Designing a minibinder against a Ligilactobacillus DUF1934 domain-containing protein

The site on this DUF1934 domain-containing protein poses a mixed chemical problem. Its strands and loops present aromatic and other greasy side chains next to charged groups and exposed backbone, so a binder has to cover the nonpolar surface while accommodating its polar neighbors. All structures and binding effects here are computed, not measured, and may be mistaken.

Target sequence: MNKIALLEDDKTVKLSIPRGYYVFAEMSTMADFNVKMILCDAQSQKVSFEGERQSKDALPPIRGFYQCDYDETELHIHIEDGIDLDLRVDSTDLYDQNEELAVRTVTAVGRDLADDKYNDFMLHLTIMRCNDL

Starting binder sequence: SFVDILENMLYEMENEDYFSRQSAIKFLDFMIERFPKQIEKLKKEEPSEDNEKKIKRAKKLIERAKKELEKVLASQ

The two are predicted to dock like this:
């Protein structure tokens, strides 16, 4: 089956979020540079989530909520040039008894490889259908 | 569960303000519109202790969401 998350470059990730599913976004940063993250429709570039923060303090996540109504999602990560970034993206799927996707999680974690800075950021997505509450 | 996630997001919204106004309104509107439909669906099923518990929980979440929406709209 097709890969759920695919890195295209250091700062753009293609994500498969099924139409009609709800997305709960949590963006966390602990970085001395500005981090901006956008989830958008790959085709139209219409924005569904945007978060932006520059803080070394441990702050609560920037949160978002939307229902996805397009087939292919892009995550764009905007940071300044010159950061030696290690970006990792992973996902998990949980299926119901009818083998339909119940929950998909996506975690994107960025770490500045400069050892003495301890800069990082994260986006965690919980993707769920709402068949029964 | 989905309801657990919704309840946690509502709790965070009630106690923290790291949502955009637009995201908060979308989320609260969803809760206020969707949970009454779920309550009606549960009422059409055979009565059970589990269904009664789900209905009670949903009613409480609707009221909490309405209260929070009033606060968000007033904060302009």
């Amino acid at each position: 089956m097709n890969k759920i998350a695919l890195l295209e470059d250091d700062k753009t990730v293609k994500l498969s979020i099924p139409r009609g599913y709800y997305v709960f976004a949590e963006m966390s940063t602990m970085a001395d540079f500005n981090v901006k993250m956008i989830l958008c429709d790959a085709q139209s570039q219409k924005v569904s989530f945007e978060g932006e923060r520059q803080s070394k303090d441990a702050l609560p996540p920037i949160r978002g909520f939307y229902q996805c109504d397009y087939d292919e999602t892009e995550l764009h990560i905007h940071i300044e040039d010159g950061i030696d970034l290690d970006l990792r993206v992973d996902s998990t799927d949980l299926y119901d008894q009818n083998e339909e996707l119940a929950v998909r999680t996506v975690t994107a974690v960025g770490r500045d490889l400069a050892d003495d800075k301890y800069n990082d950021f994260m986006l965690h997505l919980t993707i769920m259908r709402c068949n029964d509450l | 569960s989905f309801v657990d996630i919704l309840e946690n997001m509502l709790y965070e919204m009630e106690n923290e303000d790291y949502f955009s106004r637009q995201s908060a309104i979308k989320f609260l509107d969803f809760m206020i519109e969707r949970f009454p439909k779920q309550i009606e669906k549960l009422k059409k099923e055979e009565p059970s202790e589990d269904n009664e518990k789900k209905i009670k929980r949903a009613k409480k979440l609707i009221e909490r969401a309405k209260k929070e929406l009033e606060k968000v709209l007033a904060s302009q």

The 76-residue binder meets the target through helix 1, helix 2 and the loop between them. In the starting model, the helices cover the target's Tyr22, Phe24, Phe65, Met128, Cys130 and Leu133, while the loop lies along its Pro60 and Arg63. Each variant is built on, and compared with, the current lead, which is initially the starting binder.

1. Are arginine in place of Ile5 and phenylalanine in place of Met9, both in helix 1, tolerated without loss of predicted affinity? Result: Yes, and predicted affinity even improves. Arg5 keeps isoleucine's contacts with target Phe24 and Met128, adding a salt bridge to target Glu26 and a hydrogen bond to Thr126. Phe9 extends beyond the target's Phe24 to its Glu26 and Arg63. Either charge pairing or broader coverage could be responsible. Both mutations are carried forward.

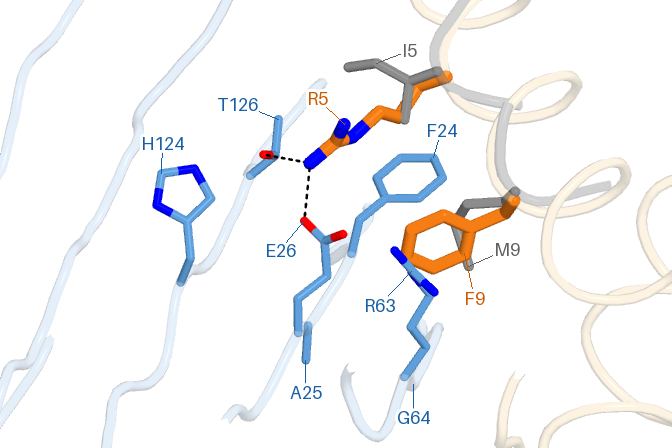
Arginine and phenylalanine in place of binder Ile5 and Met9 near target Phe24, Glu26, Arg63 and Thr126, with old side chains gray, new ones orange and target residues blue. Dashes in these pictures mark polar contacts in a single prediction; a bond that most other predictions lack is treated as absent in the text.

2. Does tryptophan in place of Phe27, in helix 2, reduce the binder's predicted affinity? Result: Yes, it seems to fall sharply. Phe27 rests against target Phe65, but with tryptophan the model cannot place the binder reliably. The larger double ring probably lacks room. Phe27 stays.

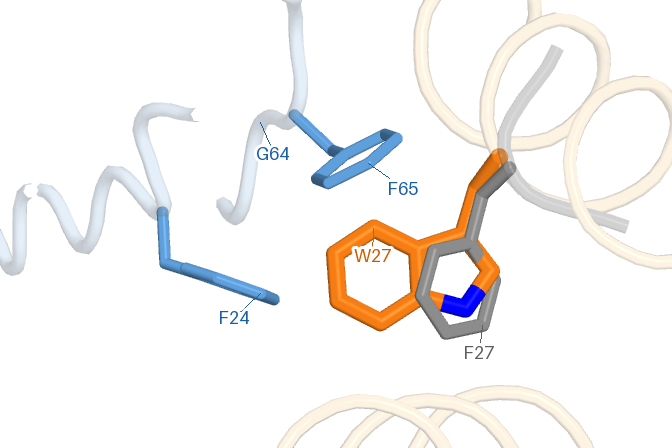
Tryptophan in place of binder Phe27, with target Phe24, Gly64 and Phe65.

3. Are leucine in place of Phe2 (helix 1) and tyrosine in place of Phe19 (loop) expected to be affinity-enhancing or affinity-reducing? Result: Expected to be strongly reducing. Leu2 retains target Phe24, Met128 and Leu133 but misses Tyr22 and Cys130, and Tyr19 only grazes target Arg63, which phenylalanine lay against. Binder Arg5 also loses its salt bridge. Leucine may be too short for its patch, though either mutation could be at fault. Neither is kept.

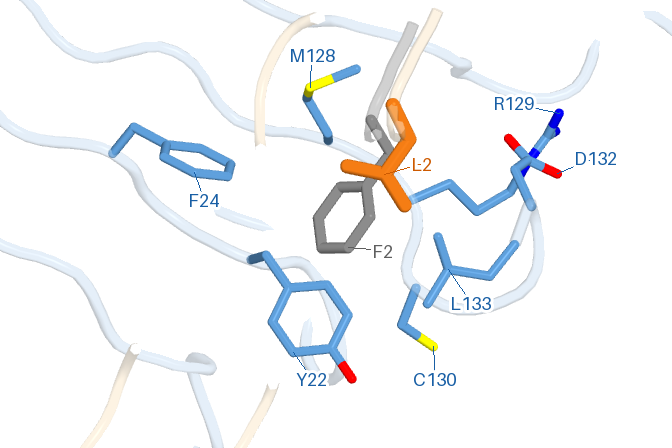
Leucine in place of binder Phe2, with target Tyr22, Phe24, Met128, Cys130 and Leu133.

4. Is tryptophan in place of Phe35, in helix 2, tolerated without loss of modelled affinity? Result: No, modelled affinity is lost. Both rings touch target Leu133, but binder Phe2 now loses that residue and binder Arg34 loses its hydrogen bond to target Tyr22. The extra bulk may shift its neighbors, a cost that new contacts with target Cys130 and Asp132 apparently do not offset. Phe35 stays.

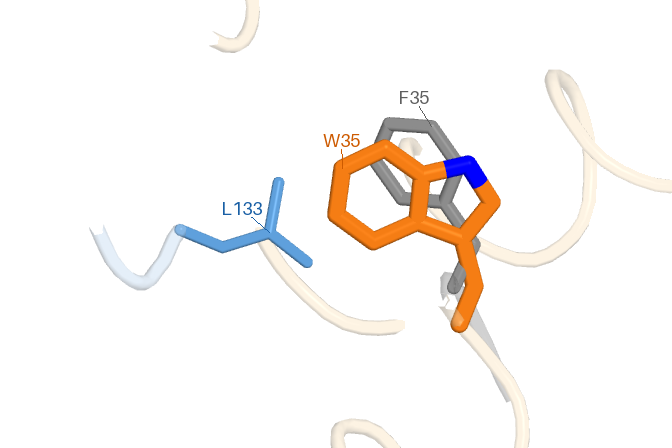
Tryptophan in place of binder Phe35, with target Leu133.

5. Do alanine in place of Phe2 (helix 1) and histidine in place of Gln38 (helix 2) reduce predicted affinity? Result: Yes, it seems to drop steeply. No dependable bound arrangement emerges. Alanine's methyl group could hardly cover the target patch running from Tyr22 to Leu133, and histidine may disturb glutamine's contact with Leu133. The two effects cannot be separated, and both mutations are dropped.

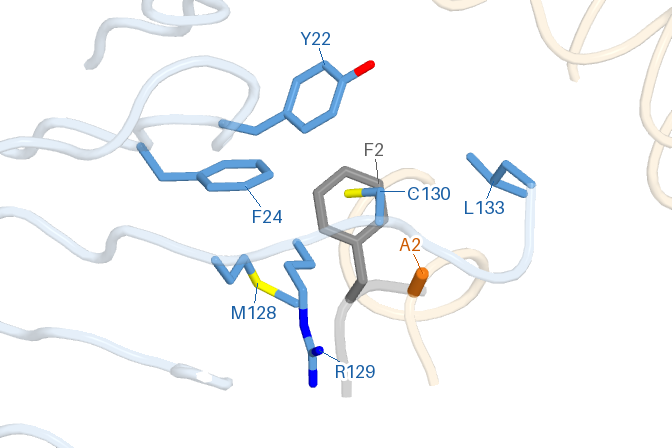
Alanine in place of binder Phe2, with target Tyr22, Phe24, Met128, Cys130 and Leu133.

6. Are tryptophan in place of Arg5 (helix 1) and tryptophan in place of Phe30 (helix 2) expected to enhance or reduce affinity? Result: Expected to reduce it greatly. Trp5 touches target Thr126 and Met128 but gives up Phe24 and arginine's polar bonds. Trp30 gains a hydrogen bond to target Tyr22 but leaves Leu133. Binder Phe2 also slips off target Phe24 and Leu133, suggesting that the big rings together disturb the hydrophobic cluster. The current lead stands.

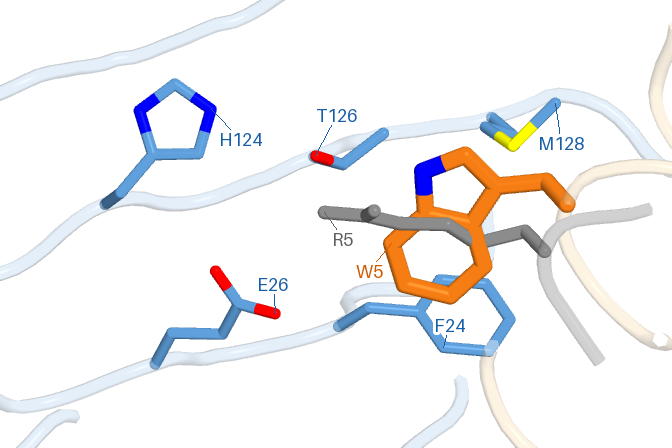
Tryptophan in place of binder Arg5, with target Phe24, Glu26, Thr126 and Met128.

7. Are tyrosine in place of Phe2 and glutamine in place of Glu12, both in helix 1, tolerated without loss of computed affinity? Result: No, computed affinity falls heavily. The binder's position becomes too uncertain to read contacts from. Tyrosine may force a hydroxyl into a greasy patch, and glutamine cannot form Glu12's salt bridge with target Arg63, but neither is tested alone. Both are discarded.

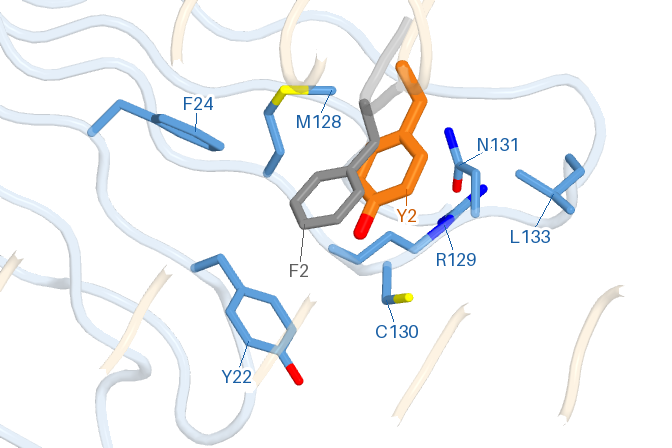
Tyrosine in place of binder Phe2, with target Tyr22, Phe24, Met128, Cys130 and Leu133.

8. Do methionine in place of Phe2 (helix 1) and leucine in place of Phe27 (helix 2) reduce predicted affinity? Result: No, it seems to increase. Met2 reaches the same target residues as phenylalanine: Tyr22, Phe24, Met128, Cys130 and Leu133. Leu27 still meets target Phe65, and binder Ser23 now settles against target Gly64. Slimmer nonpolar side chains may let the helices seat better, although the credit belongs to the pair. Both join the current lead.

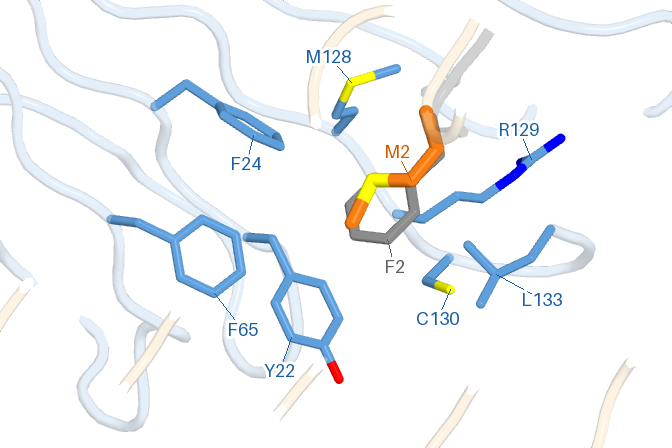
Methionine in place of binder Phe2, with target Tyr22, Phe24, Met128, Cys130 and Leu133.

9. Is lysine in place of Arg34, in helix 2, expected to be affinity-enhancing or affinity-reducing? Result: Expected to be neither. Arginine forms a hydrogen bond with target Tyr22, whereas lysine only brushes Tyr22 and Leu133. That bond therefore appears to contribute little. Arg34 is retained.

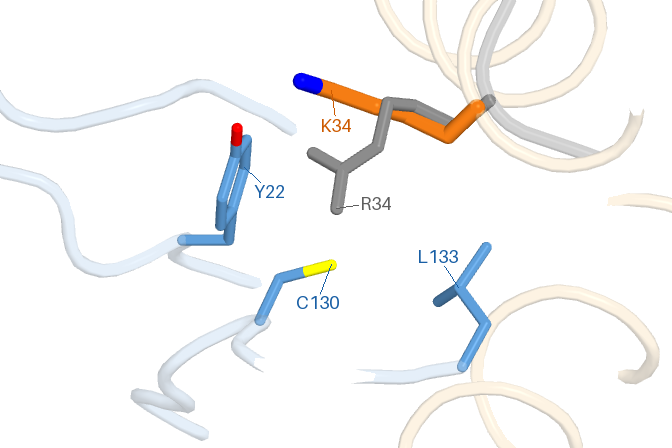
Lysine in place of binder Arg34, with target Tyr22, Cys130 and Leu133.

10. Are glutamate in place of Asn8 (helix 1) and isoleucine in place of Phe19 (loop) tolerated without loss of predicted affinity? Result: Yes, and the prediction even improves. Ile19 lies against target Arg63 as phenylalanine did. Asn8 had no lasting target contact, and Glu8 sits near target Glu26, where like charges should repel. The contacts do not explain the gain. Both mutations are carried forward.

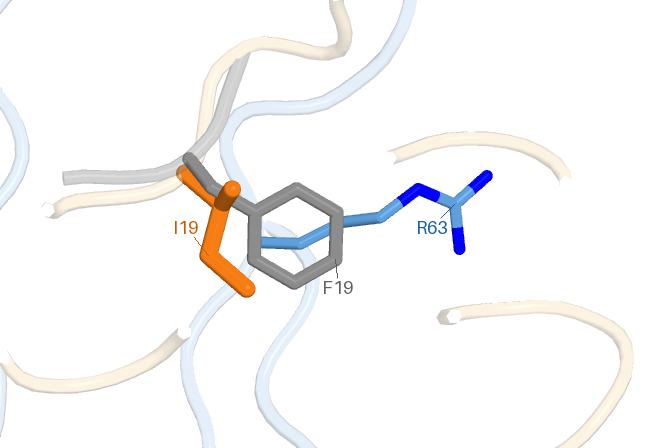
Isoleucine in place of binder Phe19, with target Arg63.

11. Does glutamate in place of Asp17, in the loop, reduce modelled affinity? Result: No, it seems steady. Asp17 forms a salt bridge with target Arg63, while the longer glutamate finds no consistent partner, and binder Tyr18 loses touch with target Ile62. The salt bridge thus seems dispensable, perhaps because water competes for it. Asp17 stays.

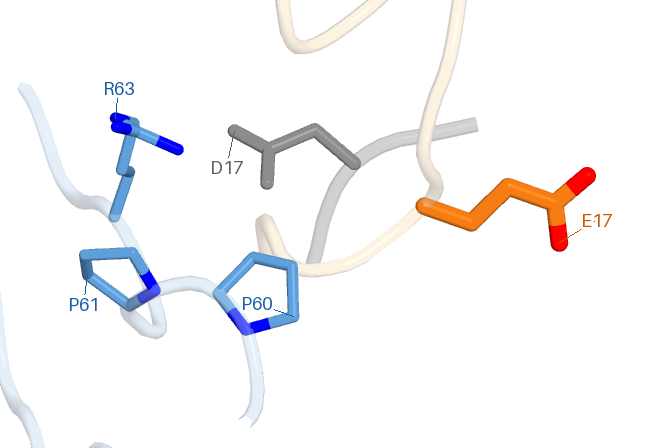
Glutamate in place of binder Asp17, with target Pro60, Pro61 and Arg63.

12. Are histidine in place of Phe9 (helix 1) and methionine in place of Ile19 (loop) expected to enhance or reduce affinity? Result: Expected to reduce it. The smaller, more polar His9 keeps target Phe24 and Arg63 but misses Glu26. Met19 trades target Arg63 for Ile62, and the binder's loop loses both its salt bridge and its contact with target Pro60. Poorer nonpolar coverage around Arg63 is a plausible cause. Neither mutation is kept.

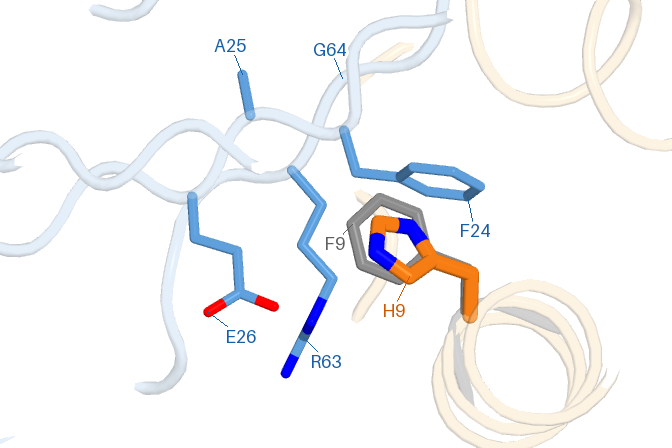
Histidine in place of binder Phe9, with target Phe24, Glu26 and Arg63.

13. Is histidine in place of Glu12, in helix 1, tolerated without loss of computed affinity? Result: Yes, and computed affinity even rises. In the current lead, Glu12 touches target Arg63 but no longer forms a salt bridge with it. His12 keeps the contact and adds a hydrogen bond, while binder Asp17 takes over from Tyr18 against target Pro60. A ring that can both lie against arginine and accept a hydrogen bond may suit this spot. His12 is adopted.

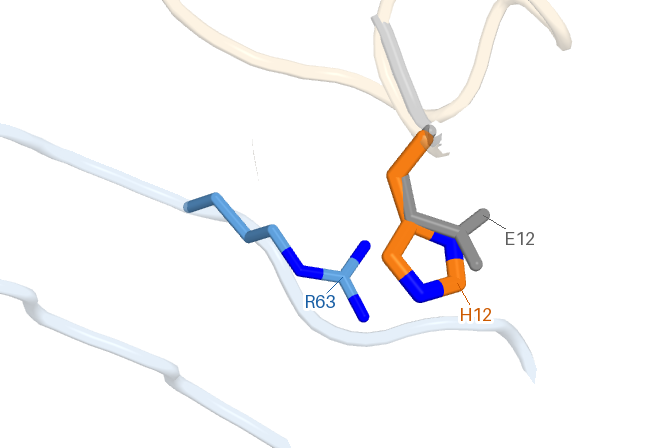
Histidine in place of binder Glu12, with target Arg63.

14. Does proline in place of Ser23, in helix 2, reduce predicted affinity? Result: Yes, it seems to decrease greatly. Serine nestles against target Gly64 and forms a hydrogen bond with the backbone of target Phe65. Proline, which cannot donate such a bond, only skims target Arg63 and Phe65, and the binder's contacts with target Ile62 and Tyr66 disappear. This close approach probably needs a small polar residue, and proline may also distort the helix. Ser23 stays.

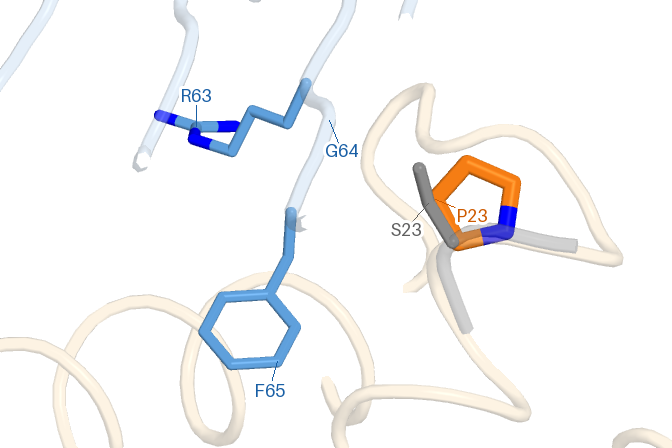
Proline in place of binder Ser23, with target Arg63, Gly64 and Phe65.

15. Are glutamine in place of Leu6 (helix 1) and methionine in place of Phe30 (helix 2) expected to be affinity-enhancing or affinity-reducing? Result: Expected to be reducing. Leu6 spans target Phe24 and Phe65, whereas Gln6 reaches only Phe24. Met30 preserves phenylalanine's contacts with target Tyr22, Phe65 and Cys130. A polar amide among aromatic rings is the likelier problem, but methionine may contribute. The current lead is unchanged.

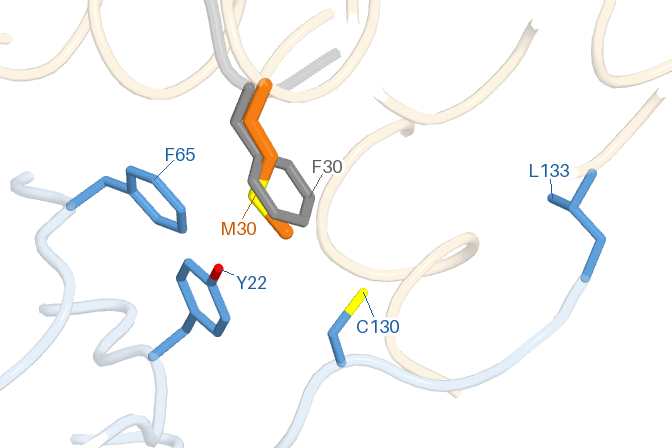
Methionine in place of binder Phe30, with target Tyr22, Phe65, Cys130 and Leu133.

16. Are tyrosine in place of Arg5 (helix 1) and arginine in place of Lys26 (helix 2) tolerated without loss of predicted affinity? Result: Yes, with predicted affinity about unchanged. Tyr5 gives up arginine's polar bonds to target Glu26 and Thr126 but covers Phe24, Thr126 and Met128. Binder Arg26 keeps lysine's contact with target Tyr66 and adds a hydrogen bond to the backbone of Phe65. Gains and losses may cancel. Neither mutation is adopted.

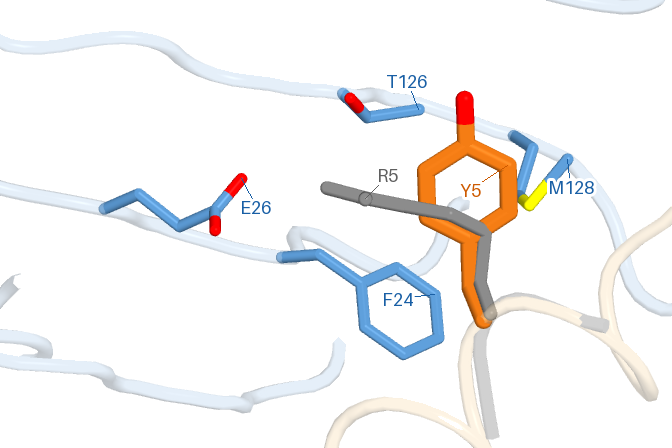
Tyrosine in place of binder Arg5, with target Phe24, Glu26, Thr126 and Met128.

17. Do proline in place of Asp17 and asparagine in place of Ser20, both in the loop, reduce modelled affinity? Result: Yes, it seems to decrease. Pro17 loses aspartate's contacts with target Pro60 and Arg63, while Asn20, like serine, makes only glancing contact. Binder Tyr18 loses its backbone hydrogen bond to Arg63, and Ile19 leaves that residue too. Since glutamate at position 17 gave up the salt bridge harmlessly, an altered loop shape is the likelier cause. Both are dropped.

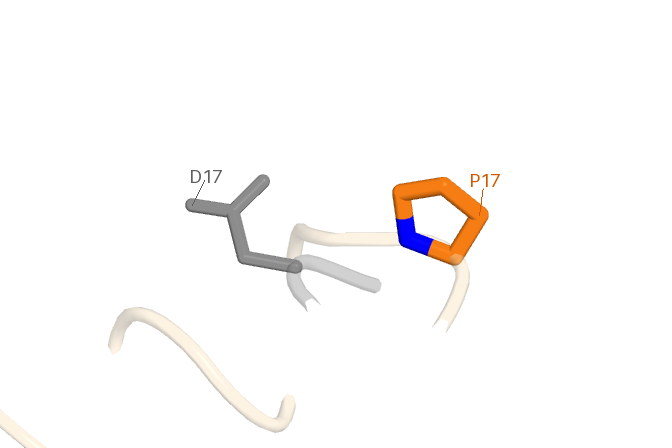
Proline in place of binder Asp17, with the old binder laid onto the new pose and no target residue near enough to be drawn.

The best design overall is variant 13, which has a confidently modelled interface and is predicted to bind far better than the starting binder. It carries Met2, Arg5, Glu8, Phe9, His12, Ile19 and Leu27.

Final binder sequence: SMVDRLEEFLYHMENEDYISRQSAIKLLDFMIERFPKQIEKLKKEEPSEDNEKKIKRAKKLIERAKKELEKVLASQ

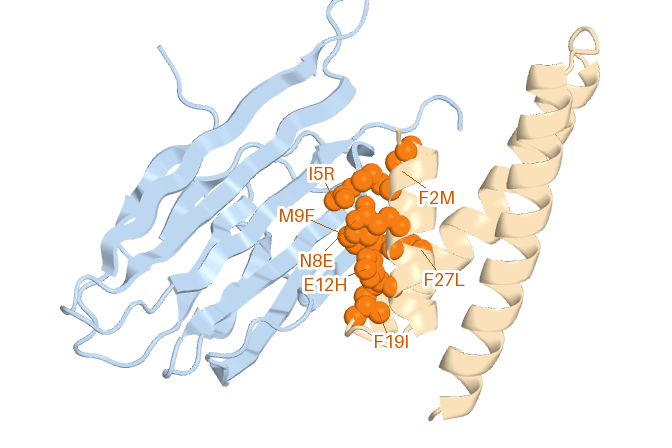
The whole final complex, with the target pale blue, the binder pale orange and side chains that differ from the start as orange spheres.

For the target's hydrophobic surface, the predictions favor nonpolar side chains of moderate size: methionine at binder position 2, leucine at 6 and 27, and phenylalanine at 9, 30 and 35. Together these cover target Tyr22, Phe24, Phe65, Met128, Cys130 and Leu133. Binder position 5 suits arginine, which pairs with target Glu26, although tyrosine does as well when accompanied by arginine at binder position 26.

Around target Arg63, the predictions favor histidine at binder position 12, isoleucine at 19 and a loop that preserves Tyr18's backbone hydrogen bond. Binder Ser23 supplies a small donor for the backbone of target Phe65. The side-chain bonds of binder Asp17 and Arg34 seem to matter less.

The predictions argue against tryptophan at binder positions 27 and 35 and proline at 23. Less certainly, because these were tested only in pairs, they disfavor alanine, leucine or tyrosine at 2, tryptophan at 5 or 30, polar residues at 6 or 9, and proline at 17.